The target is a DUF1840 domain-containing protein from Photobacterium, possibly a single domain of it: MLITFHSKASANITMFGHVAKQLIHMMGYCENVPGIIDVDDVPKALENLQKSLVVTKAQEDAQQAAETEKDDDPWDDSEPDISMLTRARPLIEMLEAAIEEECTVMWESDS

The starting design is a minibinder of 77 residues: SDIRAAKRYLKILDRLAELAKNDPRLSKFISEIKTLVNIIVNKLEAGRPMYPYYIEHLMVDIGKGIRRAIKEVRKLQ

Predicted structure:
Amino acid sequence: MLITFHSKASANITMFGHVAKQLIHMMGYCENVPGIIDVDDVPKALENLQKSLVVTKAQEDAQQAAETEKDDDPWDDSEPDISMLTRARPLIEMLEAAIEEECTVMWESDS
Amino acid sequence: SDIRAAKRYLKILDRLAELAKNDPRLSKFISEIKTLVNIIVNKLEAGRPMYPYYIEHLMVDIGKGIRRAIKEVRKLQ
Repeated sequence: MLITFHSKASANITMFGHVAKQLIHMMGYCENVPGIIDVDDVPKALENLQKSLVVTKAQEDAQQAAETEKDDDPWDDSEPDISMLTRARPLIEMLEAAIEEECTVMWESDS
Repeated sequence: SDIRAAKRYLKILDRLAELAKNDPRLSKFISEIKTLVNIIVNKLEAGRPMYPYYIEHLMVDIGKGIRRAIKEVRKLQ
């Protein structure tokens, strides 16, 4: 499933649905699709996302350290992960622009 | 460049889609990867700047998706 974030202040952001749902949860919203953040709630959603990214960063750093010590498993097909902060940056920029332009932010499935 | 890489991915995805045509779930996953690649191609061909982290994020996740799709297609053969 693909999810697209929309805001009048910004270009659309499309990503894999499991990534998008994690970001939606980090903003403090139910992972229901579609969804909307009203203009007045956008600053709170950005604050929640940023707070959650601090916690997620700490968890990623702890997990990275443990995996480096334990598991250079050659059978793990995973590519090196980029941080959730990197995945979140386009959405952070959308939320910031939505605050400045006083717009909603919404998402829908692009299945 | 990024546009050449993205267009190469489209060729790979077309071949993977043909090989996976009898597996509806894998075909849908391949189609979703193609949608993301086309977003990159369309934006770059229009010459418009994009969020630089959006391209970086998509290229990484597309690469993961293609590697997974290759692995799943090999199971069908």

The site on the target combines strands, helices and loops. The strands contribute L2 and the largely nonpolar run of I13, T14, M15 and F16. The helices contribute V19, T86, R87, R89, P90 and E93, and the loops add M1, A11, N12, D77, E79 and I82. Structures and outcomes here are computed rather than measured, with rankings reflecting how a prediction model rates each interface. Each candidate is made from the working design, the best so far, and compared with it.

What does I39Q do in the binder's second helix? The candidate ranks far lower, so the starting sequence remains the working design. I39 rests against the target's T14, whereas with glutamine the model cannot place the binder reliably. A longer side chain ending in a polar amide is probably a poor substitute for a compact hydrocarbon here.

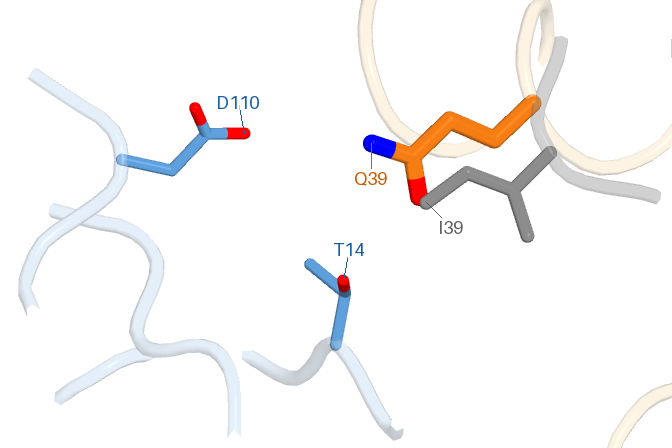
I39Q near target T14 and D110, with the old side chain in gray, the new one in orange and target residues in blue. Here and below, any dashes link polar atoms that lie close in one sampled model; the text goes by what most predictions agree on, which may be fewer bonds.

How does I33V, in the same helix, compare? It ranks about the same and is not kept. I33 lies against the target's F16, while valine, shorter by one carbon, only grazes the ring. Close packing at this particular spot seems to contribute little.

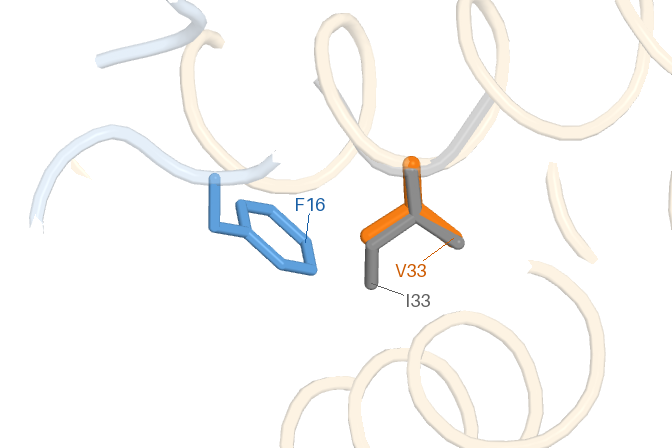
I33V beside the target's F16.

What follows from D61M in the binder's third helix? This candidate is expected to be a much weaker binder and is set aside. D61 touches the target's F16 and forms a salt bridge with its R87, but the methionine variant has no dependable predicted arrangement. Methionine might suit an aromatic neighbor, yet it has no negative charge to offer arginine, which may account for the drop.

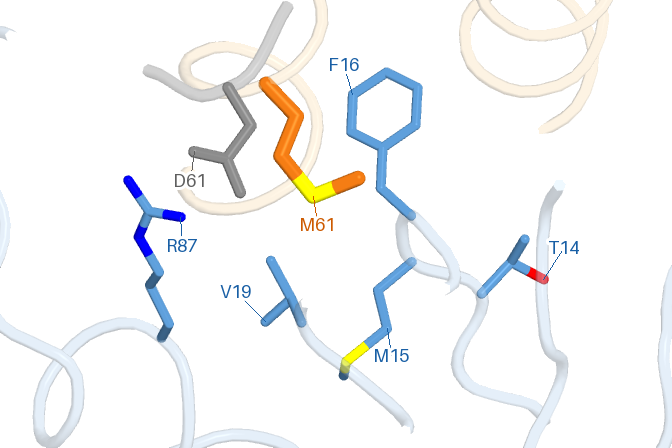
D61M among target residues T14, M15, F16, V19 and R87.

Does K28L, in the binder's second helix, change the ranking? It makes no appreciable difference, and lysine stays. Neither side chain keeps up a contact with the target, so exchanging a charge for a hydrocarbon has little to act on. Elsewhere, the binder's Y54 loses its contact with the target's P90, at no evident cost.

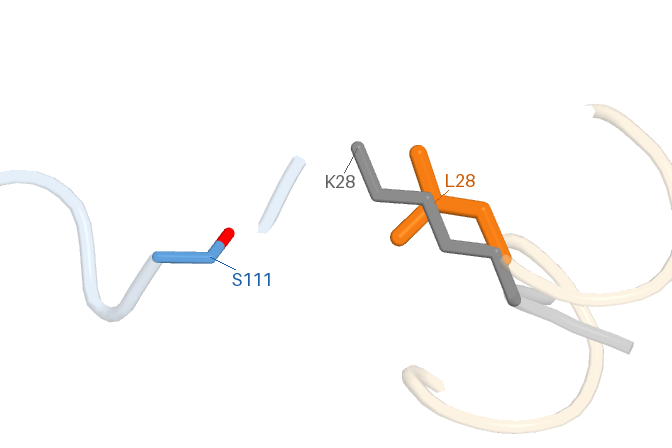
K28L with the target's S111.

How does the binder's second helix take I39N? The candidate ranks lower, and isoleucine is retained. Where I39 sits firmly against the target's T14, asparagine makes only a glancing contact. The penalty is smaller than with glutamine, but both amides fall behind, suggesting that this position favors nonpolar packing even though the target's threonine carries a hydroxyl group.

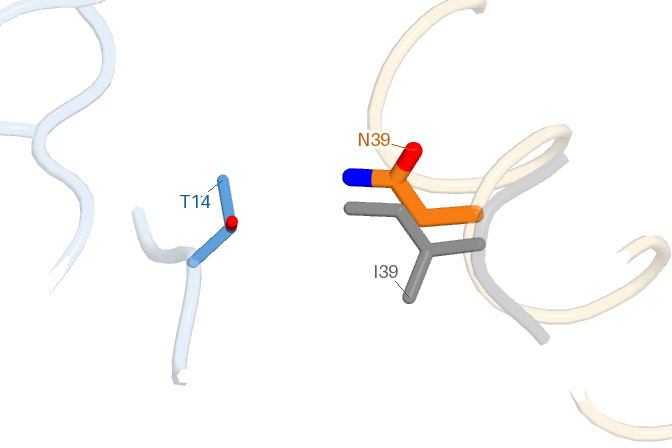
I39N next to the target's T14.

What is the effect of L36Y, also in the second helix? A much weaker binder is predicted, and the replacement is dropped. L36 nestles among the target's L2, T14 and F16, and with tyrosine the binder's placement becomes uncertain. A plausible reading is that a large, rigid ring with a polar tip cannot fit the space that leucine fills.

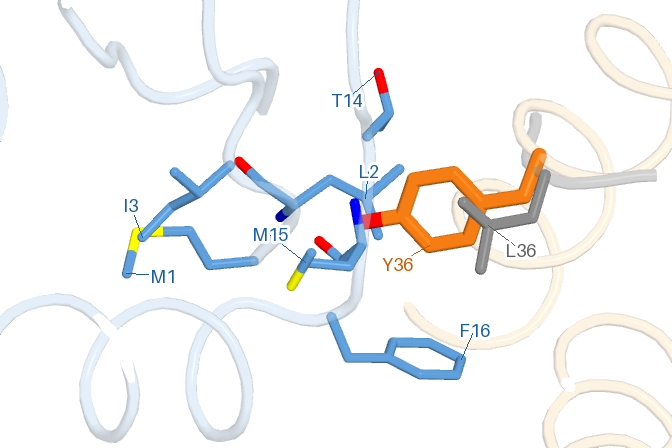
L36Y laid onto the earlier design's pose, with target M1, L2, I3, T14, M15 and F16.

And what of L36I at the same position? It too ranks far lower, so leucine stays. The model offers no trustworthy complex in which to look for the old contacts with target L2, T14 and F16. Isoleucine matches leucine in size and is similarly hydrophobic, but it branches closer to the backbone. Shape therefore appears to matter here, and nonpolar character alone is not enough.

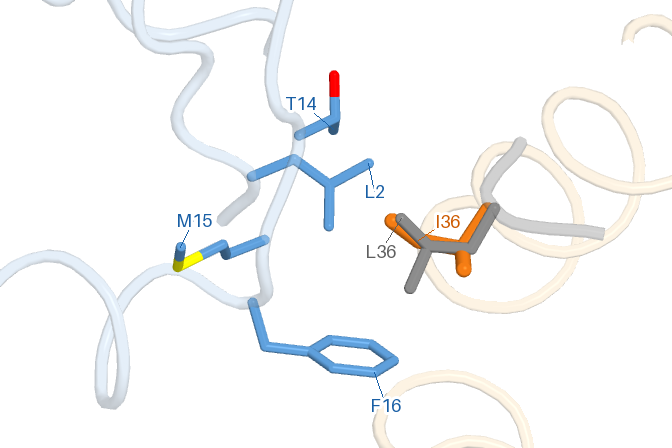
L36I with target residues L2, T14, M15 and F16.

What happens with Y51S, in the loop before the binder's third helix? This candidate is expected to be a much stronger binder and becomes the working design. Y51 forms a hydrogen bond with the target's S10 and leans on its I13 and E93. Serine gives up those contacts and instead makes a hydrogen bond to E93, whose carboxylate is a natural partner for a hydroxyl group.

The third helix gains contacts as well: binder E56 now meets target T86, and binder H57 forms a hydrogen bond with target R87. Removing the bulky ring may let this helix settle more closely onto the target. A side chain that touches a lot of surface is not necessarily the one that best serves the whole interface.

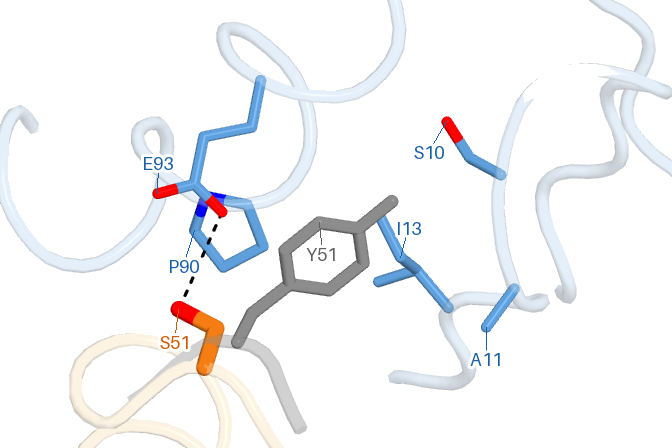
Y51S with target residues S10, A11, I13, P90 and E93.

With S51 in place, how does D61E in the third helix fare? It ranks far higher and is carried forward, so the working design now holds both Y51S and D61E. Glutamate preserves aspartate's contact with target F16 and its salt bridge with target R87, and it also packs against the target's I82 and R87. The extra methylene group apparently supplies reach and packing surface while keeping the charge. Methionine, tried before the loop changed, had length without charge, so the position seems to favor having both.

Other contacts shift too. Binder H57 picks up target P90, binder K64 meets target I82, and binder I33 regains the contact with target F16 that it has in the starting design. The hydrogen bond to target R87 that H57 gained with Y51S is lost.

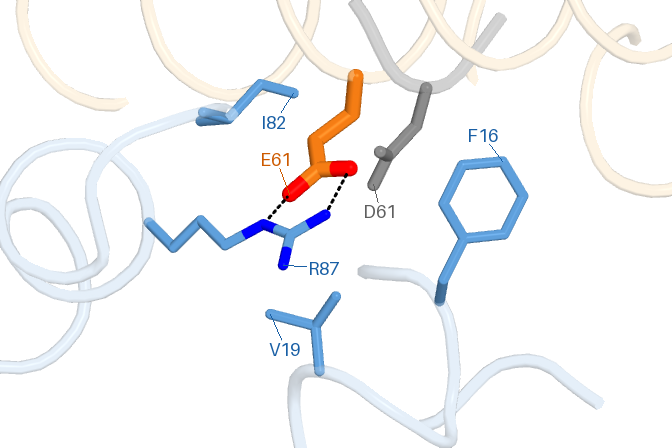
D61E among the target's F16, V19, I82 and R87.

Where does F29L, in the binder's second helix, land? It ranks about level with the working design and is not adopted. F29 lies against the target's F16, while leucine makes no lasting contact. Neighboring aromatic rings can look important in a structure, but this pairing seems dispensable.

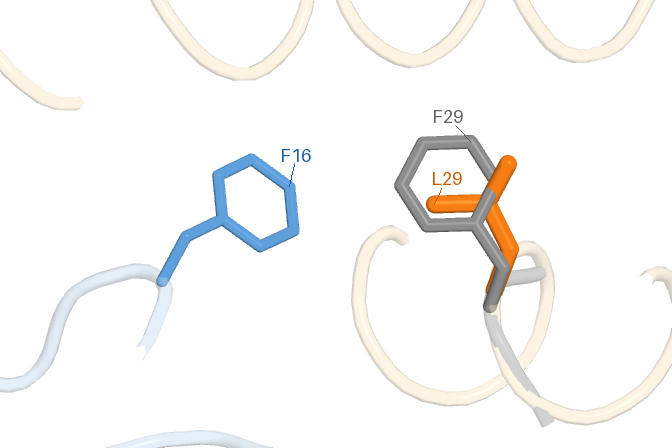
F29L near the target's F16.

What does F29I do at that position? Predicted binding is again essentially unchanged, and phenylalanine remains. Isoleucine also lets go of target F16 without finding another partner. Leucine and isoleucine thus behave alike at binder position 29, in contrast to position 36, presumably because neither has to fit against the target here.

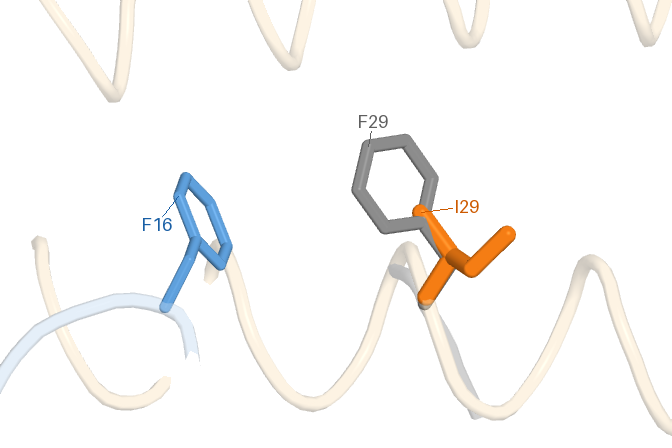
F29I near the target's F16.

How does Y53N play out in the binder's third helix? The ranking hardly moves, and the working design keeps tyrosine. Y53 rests on the target's R89 and P90. Asparagine keeps the R89 contact and leaves P90, instead touching target E93 and forming a hydrogen bond with it. The new polar interaction may roughly repay the lost ring packing.

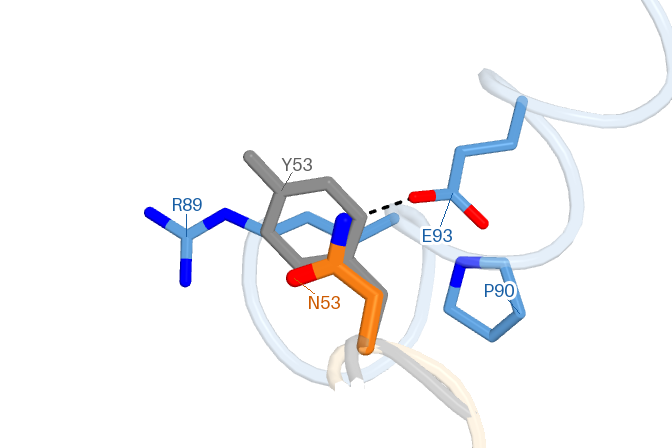
Y53N with target residues R89, P90 and E93.

What comes of L36T in the binder's second helix? The candidate is expected to bind much more weakly and is discarded. Leucine's fit among target L2, T14 and F16 gives way to a complex that the model cannot settle. Threonine is smaller, partly polar and, like isoleucine, branched near the backbone. With larger, equal-sized and smaller replacements all far behind, leucine's particular shape looks like the best match for this patch.

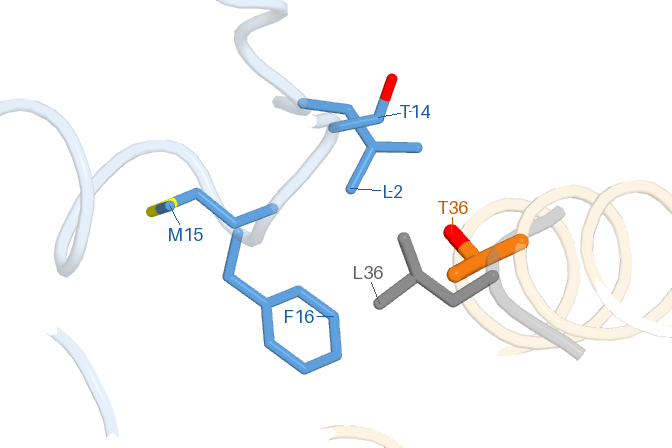
L36T laid onto the earlier design's pose, with target L2, T14, M15 and F16.

Does R25K, early in the binder's second helix, alter predicted binding? The candidate ranks much as before, so arginine stays. Neither residue engages the target consistently. The replacement also conserves the positive charge, so there is little reason to expect the interface to respond.

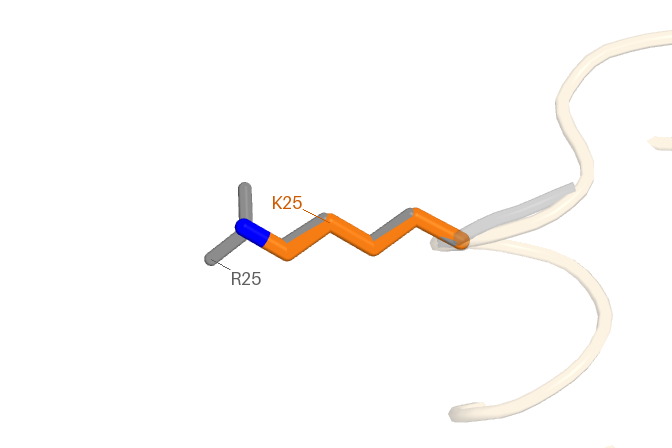
R25K, with no target residue close enough to be drawn.

What about K71L, toward the end of the binder's third helix? It ranks about the same and is not taken forward. In the working design, K71 forms a hydrogen bond to the backbone of target D77 and a salt bridge with target E79, while leucine has no persistent partner. The contacts alone do not explain why this costs so little. One possibility is that these polar interactions are exposed to water, which competes for them.

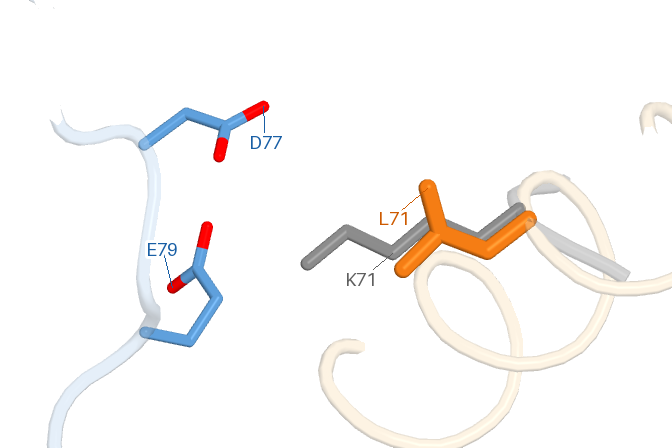
K71L with the target's D77 and E79.

How does the binder's third helix respond to H57D? The candidate ranks far lower, and histidine is retained. In the working design, H57 sits against the target's M15, R87 and P90 and forms a hydrogen bond with the backbone of R87. Aspartate keeps only the packing against R87. The losses spread, as binder I33 leaves target F16 and binder E61 no longer packs against target R87.

An acid near arginine might seem attractive, yet D57 forms no salt bridge in the model. It probably fills the space less well than the histidine ring, and it may also repel the binder's own E61, one helical turn away.

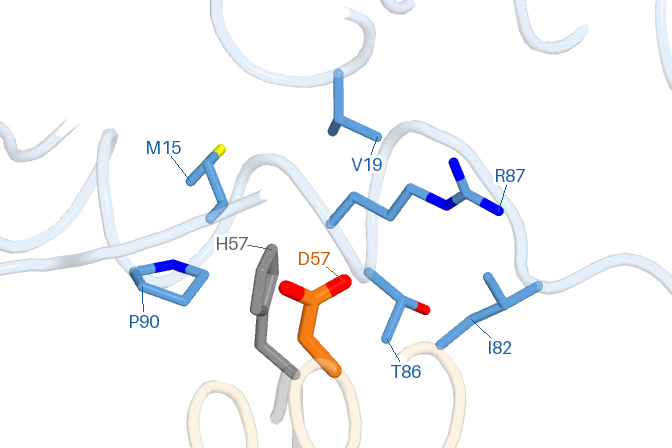
H57D among target residues M15, V19, I82, T86, R87 and P90.

What is the result of L58K, at the neighboring position in the third helix? A much weaker binder is expected, and the working design is unchanged. L58 only brushes the target's T14, yet with lysine the model finds no reliable placement for the binder. So light a contact does not explain so large a drop. Leucine may help hold the binder's helices together, or lysine may bring a charge into a sheltered, nonpolar space.

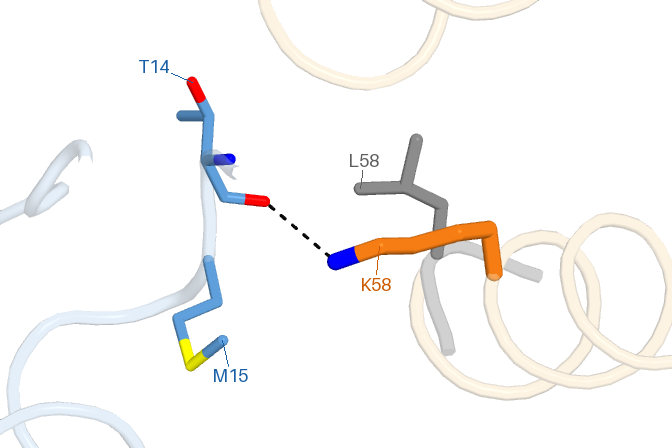
L58K beside the target's T14 and M15.

The best design overall carries Y51S and D61E, ranks far higher than the start and has a confidently predicted interface: SDIRAAKRYLKILDRLAELAKNDPRLSKFISEIKTLVNIIVNKLEAGRPMSPYYIEHLMVEIGKGIRRAIKEVRKLQ

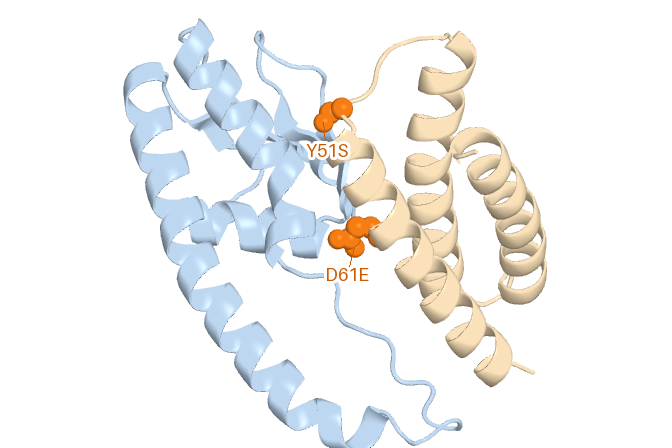
The whole final complex, with the target in pale blue, the binder in pale orange and the side chains changed by Y51S and D61E as orange spheres.

On the target's strands, the predictions favor well-fitted nonpolar side chains. Binder position 36 calls for leucine against target L2, T14 and F16, with tyrosine, isoleucine and threonine all to be avoided. Binder position 39 favors isoleucine over a polar amide against target T14, and position 58 favors leucine over lysine despite its slight contact. The binder's E32, T35 and Y54 also line this surface, but their importance is untested.

Around the target's R87, the predictions favor histidine at binder position 57 for its packing and backbone hydrogen bond, and glutamate at 61 for its combination of reach and negative charge. Aspartate at 57 and methionine at 61 are both costly, so it matters exactly where the acid sits. Near the target's E93, binder position 51 does much better with a small, hydrogen-bonding serine than with tyrosine. Binder positions 25, 28, 29, 33, 53 and 71 tolerate the single replacements tried, making them the likeliest places for variation while L36, I39, S51, H57, L58 and E61 are held fixed.